The target was an aminoglycoside N(6')-acetyltransferase from Legionellaceae, and the chain modelled may be just one domain of the enzyme. The site lay around a β-strand near that chain's C-terminus, taking in a neighbouring strand and the helices on either side. The starting design was a minibinder of 63 residues. Everything said here about structures and binding outcomes came from computational prediction, not from measurement.

Target sequence: MMPTNMMILLMGIAGTGKKTIGEAITTLASQFRLAHHHAWIDPVLKLLGNDAQVFWSLDDKGWAALNKARDVIFDTMTEVCSKETSFVITYELLANNSWHQEFFNQVQAVAQKRDDIGAVFWTKKGNF

Starting binder sequence: MKFSEDNILSDEKIKEIIEKPTDKKEYLNKGGVSLILYIFKGEKYLILSIDGEPDEPSFIFNQ

Folding the sequences together gives this model.
């Protein structure tokens, strides 16, 4: 028998129900913990005085701060959390950028260090 | 691996995997939500279904 830790990445455009799907999984399966991307993004944005409208206009220092907050979450998963815990991570598909590949690389690295089976799900259309 | 839409499974492929797998393992199958690992033609596929809709596209990126 092999305990199978999982790292599930829900990717999609805003409004496609990523958080709702993640909450459903973690409610129904207690081995899963939800790492919703707004949980680490929003505290940083609030200190910067930004709302969601200005997210795209962050300068290099703002993006570095967001990346550091994300690093804390991933380091916690890698170094602190039990190997018995599985994760559901949400992230947003953003038009016209390469951040998806960089983000995915970090998720993949965490899964590799934990020996998790990793999977990506594209959330389709919101309610169609 | 490369993060790409080219890795997204089609609905037809998902149906094929679900109908004729060599093996499967259920991680979750209750409350209208299922998360099942399928072995199909020597490959692993993890499929998430919500309310009987097994059409969330996916790919495996470790192992």
């Amino acid at each position: 028998m092999m305990p199978t830790n999982m790292m599930i990445l829900l990717m999609g455009i805003a409004g496609t129900g990523k958080k709702t799907i993640g909450e459903a999984i973690t409610t129904l399966a207690s081995q899963f913990r939800l790492a919703h991307h707004h949980a680490w993004i929003d505290p940083v944005l609030k200190l910067l005085g930004n709302d969601a409208q200005v997210f795209w206009s962050l300068d290099d220092k703002g993006w570095a701060a967001l990346n550091k907050a994300r690093d804390v979450i991933f380091d916690t998963m890698t170094e602190v959390c039990s190997k018995e815990t599985s994760f559901v991570i949400t992230y947003e598909l953003l038009a016209n950028n390469s951040w998806h590949q960089e983000f995915f690389n970090q998720v993949q690295a965490v899964a590799q260090k934990r020996d998790d089976i990793g999977a990506v799900f594209w959330t389709k259309k919101g309610n169609f | 691996m490369k993060f790409s839409e080219d890795n997204i499974l089609s609905d037809e492929k998902i149906k094929e995997i679900i109908e004729k797998p060599t093996d499967k393992k259920e991680y979750l199958n209750k409350g209208g939500v299922s998360l099942i690992l399928y072995i199909f033609k020597g490959e692993k596929y993890l499929i998430l279904s919500i309310d009987g809709e097994p059409d969330e596209p996916s790919f495996i990126f470790n192992q």

Each mutant made a single change to the incumbent, the best design up to that point, and was compared with it.

## Mutant P57Y

Binder P57, in the loop before the fourth strand, made a backbone-to-backbone hydrogen bond with target W122 and rested against W122 and K124. With tyrosine there, computed binding stayed about level, and the starting design remained the incumbent. Y57 lost the hydrogen bond but lay against target V120, F121 and W122, so the ring's added contact may have offset the loss.

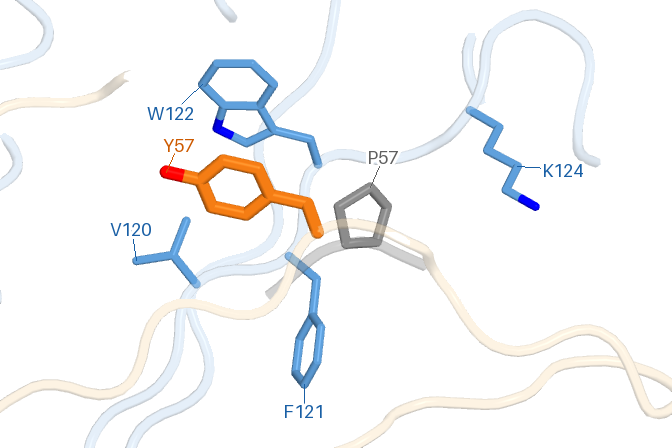
P57Y near target V120, F121, W122 and K124, with the old side chain gray, the new one orange and target residues blue. Each close-up shows one of several predicted models, with close polar atoms joined by dashes; the text goes by what most predictions agree on, which may be fewer bonds.

## Mutant L37N

Binder L37, on the second strand, only grazed target I117. Changing it to asparagine weakened the modelled interaction, and the change was dropped. The mutant could not be placed reliably on the target. So faint a contact hardly explained this, although asparagine is polar and a poor strand former and may have unsettled the binder's sheet.

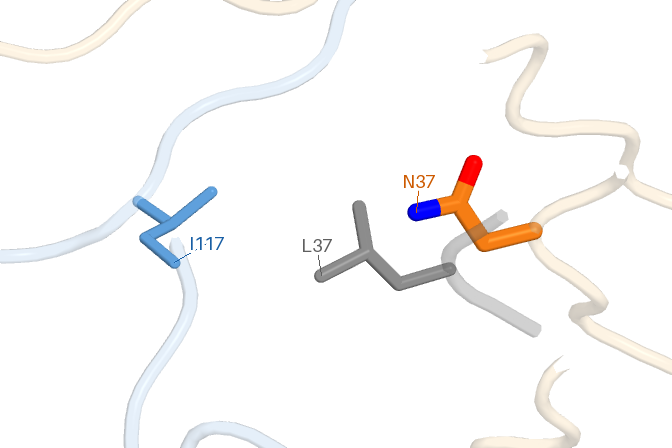
L37N beside target I117.

## Mutant E56V

The binder's loop residue E56 made only glancing contact with target I21 and the stretch from F121 to K124. Valine left the modelled interface about as good as before and was not kept. V56 settled against target F121, but swapping a charge for this small nonpolar contact brought no net gain.

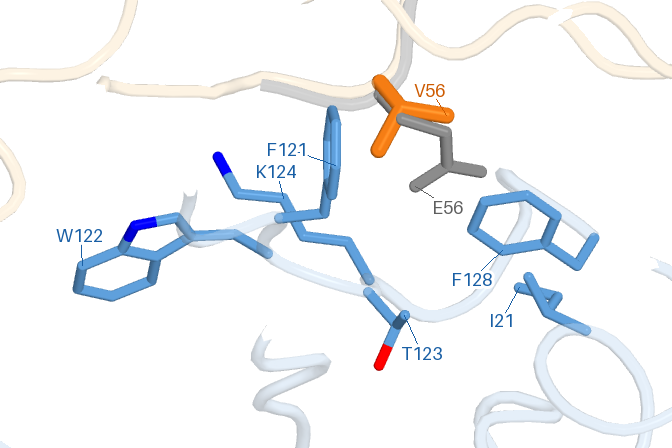
E56V with target I21, F121, W122, T123 and K124.

## Mutant I50V

On the binder's third strand, I50 had no consistent contact with the target. Shortening it to valine made little difference by the score, so the incumbent stood. V50 touched target I21. Both side chains are β-branched and suit a strand, which probably made the exchange easy to accommodate.

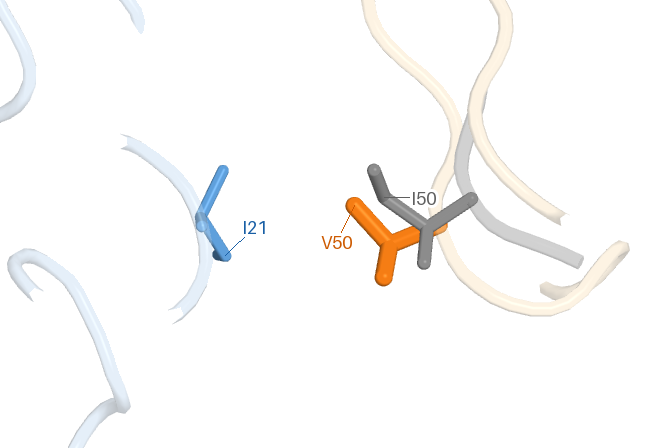
I50V beside target I21.

## Mutant D55E

Binder D55, a loop residue, hydrogen-bonded through its backbone to target K124. Computed binding was essentially unchanged with the longer glutamate, and the change was set aside. E55 lacked that bond and merely brushed the target, while binder F3 lost contact with target L93. Neither contact appeared essential.

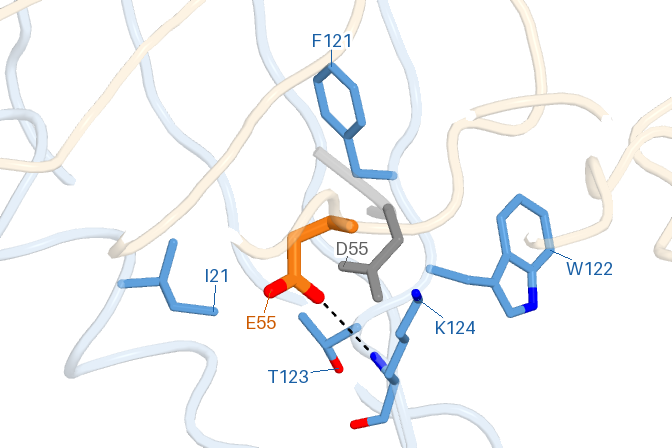
D55E with target I21 and F121 through K124.

## Mutant L28K

Binder L28, in the loop after the first strand, lay against a nonpolar patch formed by the target's I25, L28 and A29. Lysine in its place made the modelled interaction much stronger, and this mutant became the incumbent.

K28 itself scarcely reached the target, but the contacts around it shifted. Binder Y27 now met target L28 and A29, and binder N29 hydrogen-bonded to the backbone of target T27. Binder K30 and V33 lost their contacts with target L28. The likely explanation was that lysine, which is comfortable in solvent, let the loop reseat and left the patch to the tyrosine ring.

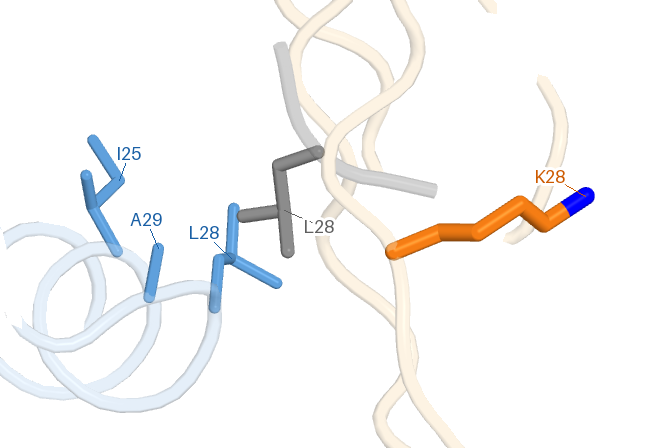
L28K with the target's I25, L28 and A29.

## Mutant F3E

Near the binder's N-terminus, F3 nestled among target M11, H100, Q101, F104, V120 and W122, and its backbone hydrogen-bonded to Q101. Computed binding went down with glutamate, which was rejected. E3 held no lasting contact, and binder M1, I8 and L35 each lost an interaction too. A carboxylate probably could not replace a ring in this largely nonpolar pocket, loosening the N-terminal segment.

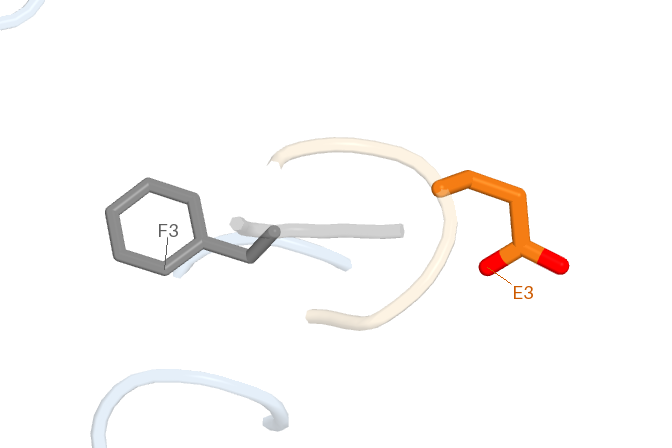
F3E, with the old binder laid onto the new pose and no target residues drawn.

## Mutant F61G

Binder F61, on the fourth strand, contacted target M7, F104, V107, Q108, A111 and G118 through V120. Its backbone also hydrogen-bonded to Q108 and to the backbone of G118. The modelled interface deteriorated sharply with glycine, and phenylalanine stayed. No dependable bound arrangement emerged. Glycine presumably emptied the pocket between the target's helix and strand while making the binder's strand more flexible.

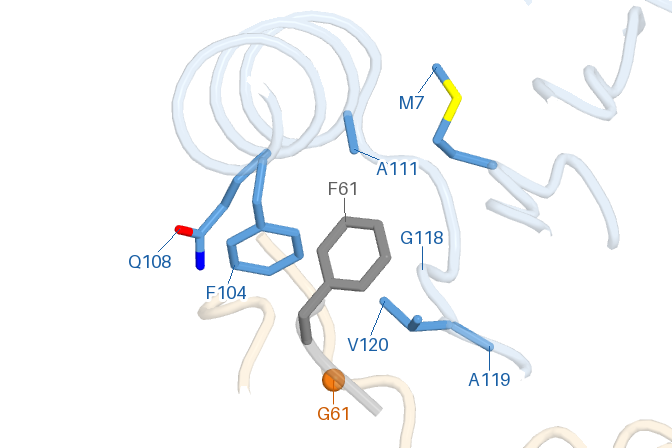
F61G laid onto the earlier design's pose, with target M7, F104, Q108, A111 and G118 through V120.

## Mutant F61S

Serine was tried next in place of the same ring, which had filled the space between target F104, Q108 and V120. This mutant was far inferior by the score and was discarded. Its position on the target was also uncertain. Serine is less flexible than glycine, so the two results together pointed to lost nonpolar bulk as the shared cause.

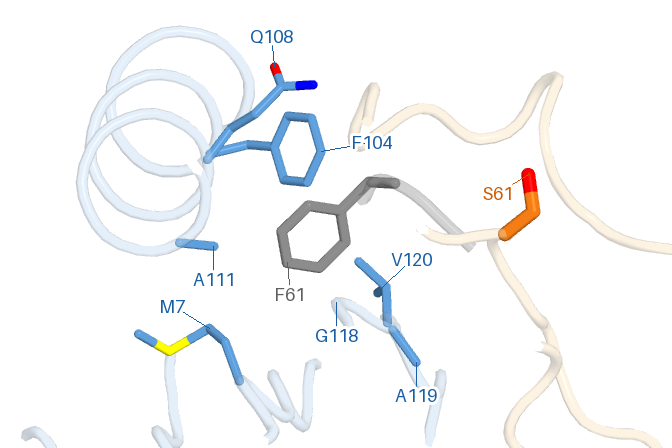
F61S laid onto the earlier design's pose, with target M7, F104, Q108, A111 and G118 through V120.

## Mutant P57K

Lysine replaced binder P57, which still paired with the backbone of target W122 and touched W122 and K124. Computed binding hardly moved, and the incumbent was retained. K57 kept both the hydrogen bond and the contact with W122, though not the one with K124. That bond can use the backbone carbonyl, which lysine offers just as proline does.

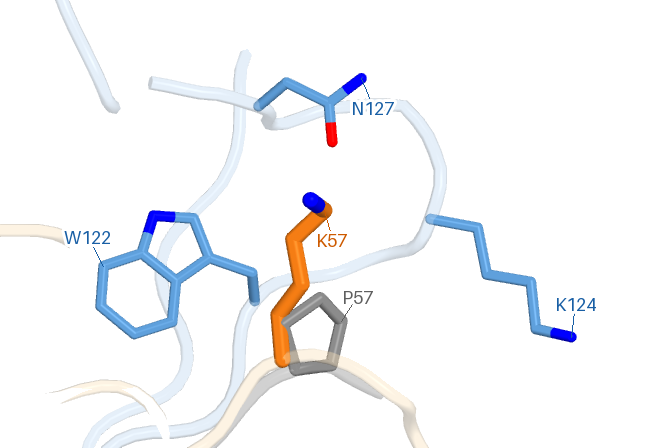
P57K with target W122, K124 and N127.

## Mutant F3Y

This change added a hydroxyl to binder F3, whose ring sat in the pocket lined by target M11, H100, F104, V120 and W122. The modelled interaction was about as strong as before, so the change was not adopted. Y3 kept most of the contacts, gave up V120 and gained a hydrogen bond to W122. Set beside F3E, this suggested that the ring mattered and that a polar tip was tolerated.

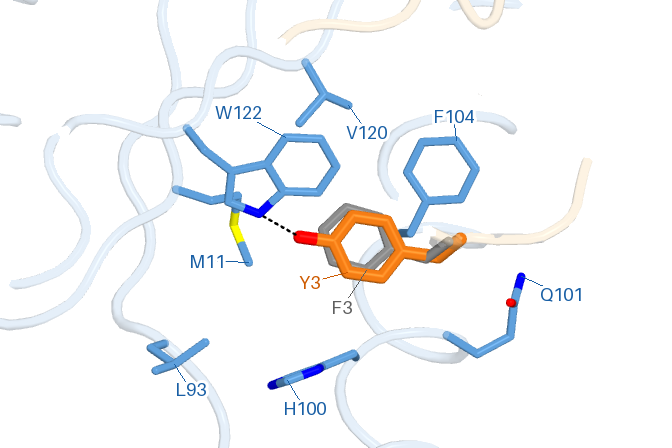
F3Y among target M11, H100, Q101, F104, V120 and W122.

## Mutant L48R

Binder L48, on the third strand, leaned on target I25 and F121. The arginine mutant was roughly equal by the score, and leucine was retained. R48 still touched F121 and exchanged I25 for I21, while binder L35, L37 and L46 shifted or lost contacts. Arginine's long aliphatic stem could plausibly stand in for leucine while its charged end reached solvent.

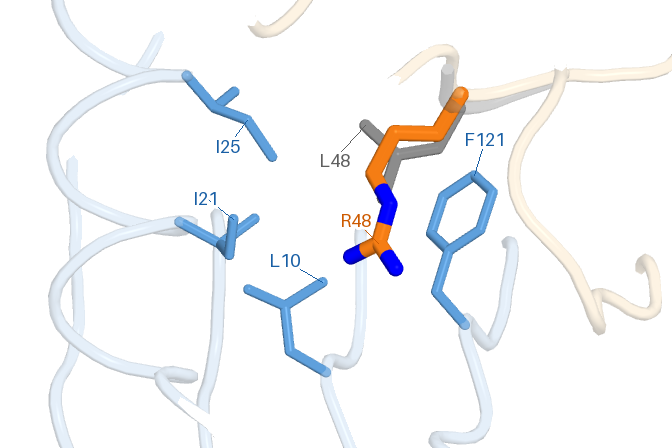
L48R with target L10, I21, I25 and F121.

## Mutant F59M

On the fourth strand, binder F59 paired with the backbone of target V120 and pressed against F104, V120 and W122. With methionine the modelled interface improved, and this mutant, which also carried L28K, became the incumbent.

M59 kept all the same partners. Nearby, binder F61 lost contact with target V107 and A111, and binder N62 lost a backbone hydrogen bond to target G118, so the contacts did not explain the gain. A flexible nonpolar chain may simply have fitted between the target's aromatic rings more easily than another ring did.

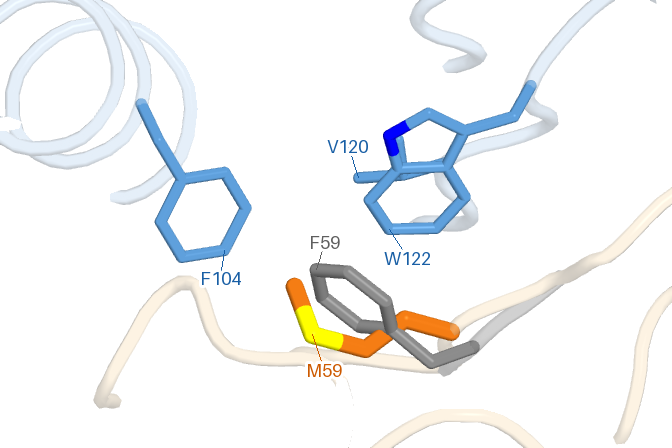
F59M with target F104, V120 and W122.

## Mutant L35Y

Binder L35, on the second strand, sat against the target's I8, F32 and F121. Tyrosine sent computed binding steeply down and was rejected. The prediction did not settle on a trustworthy complex. A larger, rigid ring with a hydroxyl was probably too bulky or too polar for this hydrophobic spot.

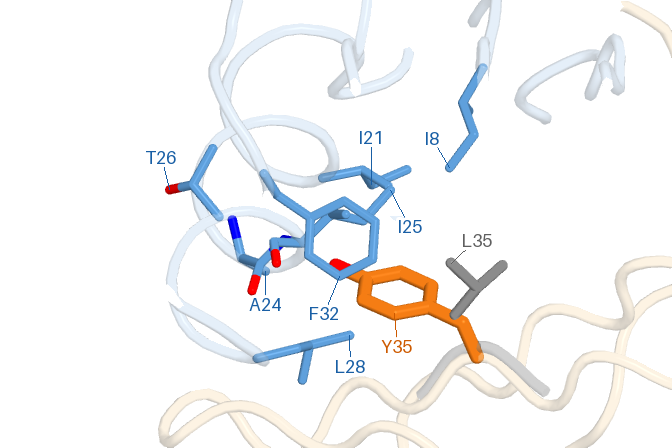
L35Y laid onto the earlier design's pose, with the target's I8, I21, A24, I25, L28 and F32.

## Mutant P57Q

In the current incumbent, binder P57 touched target W122 and hydrogen-bonded to its backbone. The modelled interaction became much weaker with glutamine, so proline stayed. Q57 lost the bond and only skimmed target V120, F121 and W122. Binder M59 also lost W122 and binder N62 lost Q112, although binder E5 gained contact with W122.

Tyrosine had lost the same bond without penalty but had made firm contacts of its own, whereas lysine had kept it. Glutamine managed neither, which may have been the difference, though the three were tested in different incumbents.

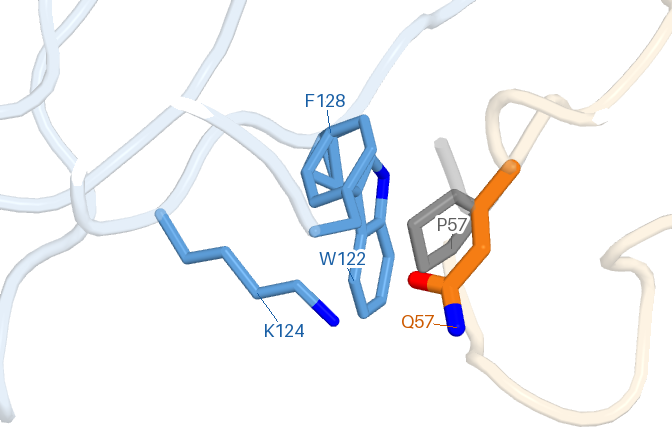
P57Q with target W122, K124 and F128.

## Mutant L46Q

Binder L46, on the third strand, covered target M6, I117 and A119. Glutamine there proved far inferior by the score and was not carried forward. No credible placement on the target was found. The amide would have faced nonpolar side chains with no hydrogen-bonding groups to offer, a likely reason for the loss.

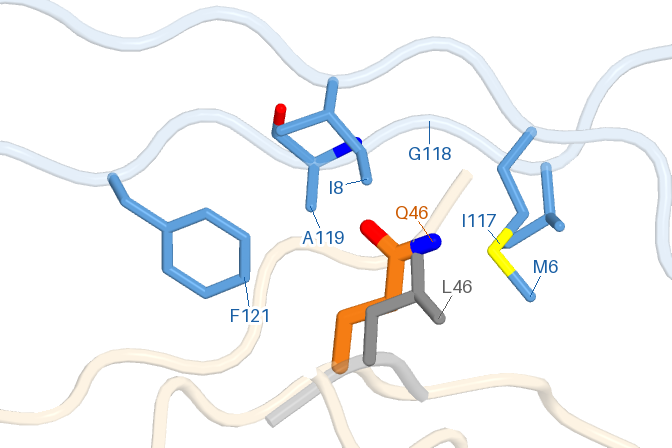
L46Q laid onto the earlier design's pose, with the target's M6, I8, I117, A119 and F121.

## Mutant E56D

By this stage, binder E56 hydrogen-bonded to the backbone of target K124. Shortening it to aspartate caused a large drop in computed binding, and glutamate was kept. D56 lacked the bond and only brushed target F121. Further away, binder Y27, I39 and L46 lost contacts, while binder N29, V33 and L46 gained others. Aspartate may have been too short to reach K124. Valine had been tolerated, but in the starting design, where E56 had no such bond to lose.

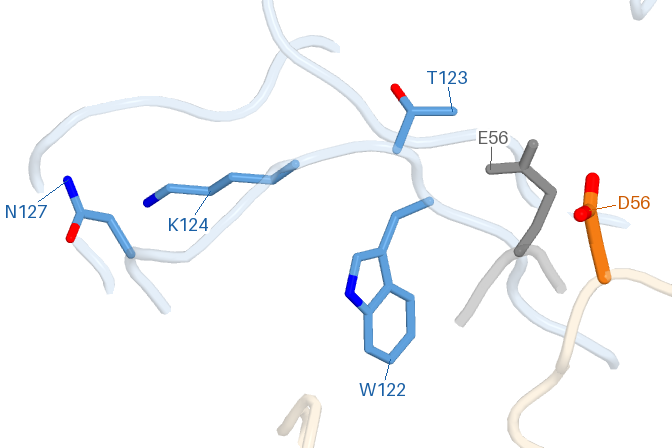
E56D with target W122, T123, K124 and N127.

## Mutant N29A

The binder's loop residue N29 hydrogen-bonded to both the side chain and the backbone of target T27. The modelled interface deteriorated greatly with alanine, and the incumbent stood. Binder A29 rested on target L28 instead, and the pose shifted. Binder Y27 picked up target M1 and M2, and binder K30 bonded to target T27, while the binder's own M1 lost target Q101, F104 and Q108. The asparagine's amide had probably helped fix the binder's orientation, which a methyl group could not do.

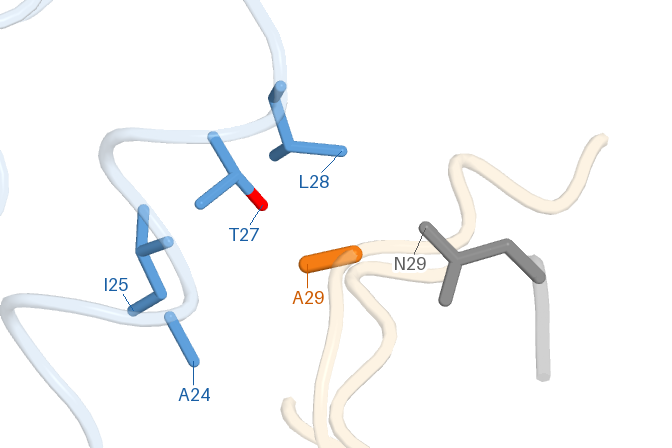
N29A, with the old binder laid onto the new pose, beside the target's A24, I25, T27 and L28.

## Mutant I50L

Binder I50, which now touched target I21, was changed to its isomer leucine. The modelled interaction was much weaker, and the change was discarded. L50 kept I21 and added target F128, but binder Y27 lost target Q31 and binder N29 lost its bond to the backbone of target T27. The local contacts did not account for so large a loss. Since valine had been tolerated in the starting design, β-branching may have mattered here.

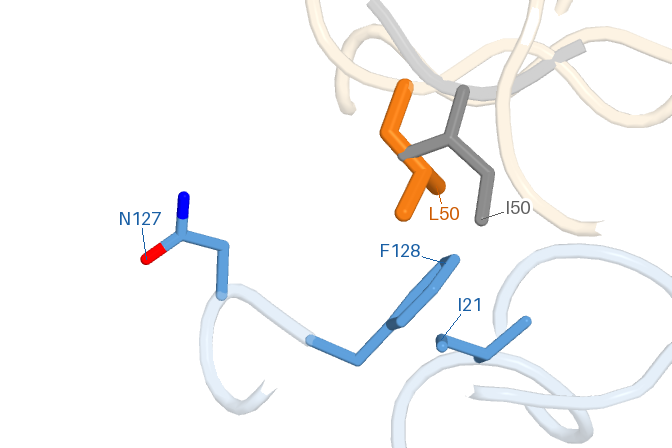
I50L with target I21, N127 and F128.

## What the target wanted

The best design overall carried L28K and F59M. It was far superior to the start by the score, and its interface was predicted with confidence.

Final binder sequence: MKFSEDNILSDEKIKEIIEKPTDKKEYKNKGGVSLILYIFKGEKYLILSIDGEPDEPSMIFNQ

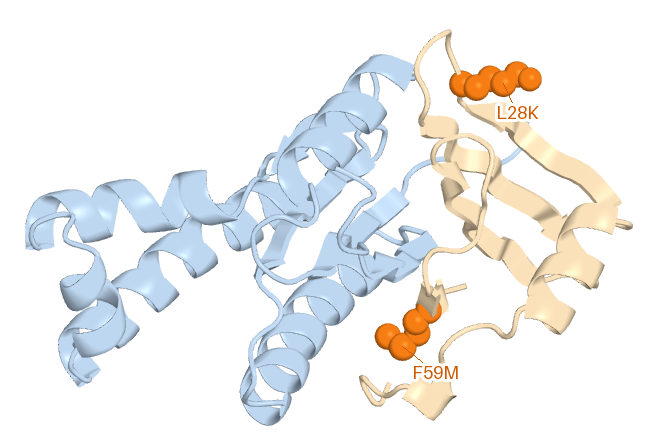
The final complex, with the target pale blue, the binder pale orange and the side chains that differ from the start as orange spheres.

The predictions favored a binder that paired with the target's strand, through backbone bonds from binder positions 57, 59 and 61 to target W122, V120 and G118, and covered both faces of that strand with nonpolar side chains. On the face toward target F104, they favored an aromatic ring at binder position 3, methionine over phenylalanine at 59, and phenylalanine at 61. On the face toward target A119 and F121, leucine suited binder positions 35 and 46, with another at 37 nearby. Position 48 accepted arginine as well as leucine.

Around the edge, the models preferred lysine to leucine at binder position 28, with binder Y27 on the target's L28 and A29. They also favored side chains that could hydrogen-bond to the target, with binder N29 reaching T27 and binder E56 reaching K124. Proline or lysine preserved the strand pairing at 57, and a β-branched residue looked safest at 50.

The predictions argued against a small residue at binder position 61, an acid at 3, tyrosine at 35, and polar amides at 37, 46 and 57. They also disfavored alanine at 29 and even the conservative-looking E56D and I50L. Most positions saw only one or two alternatives, so these preferences were provisional.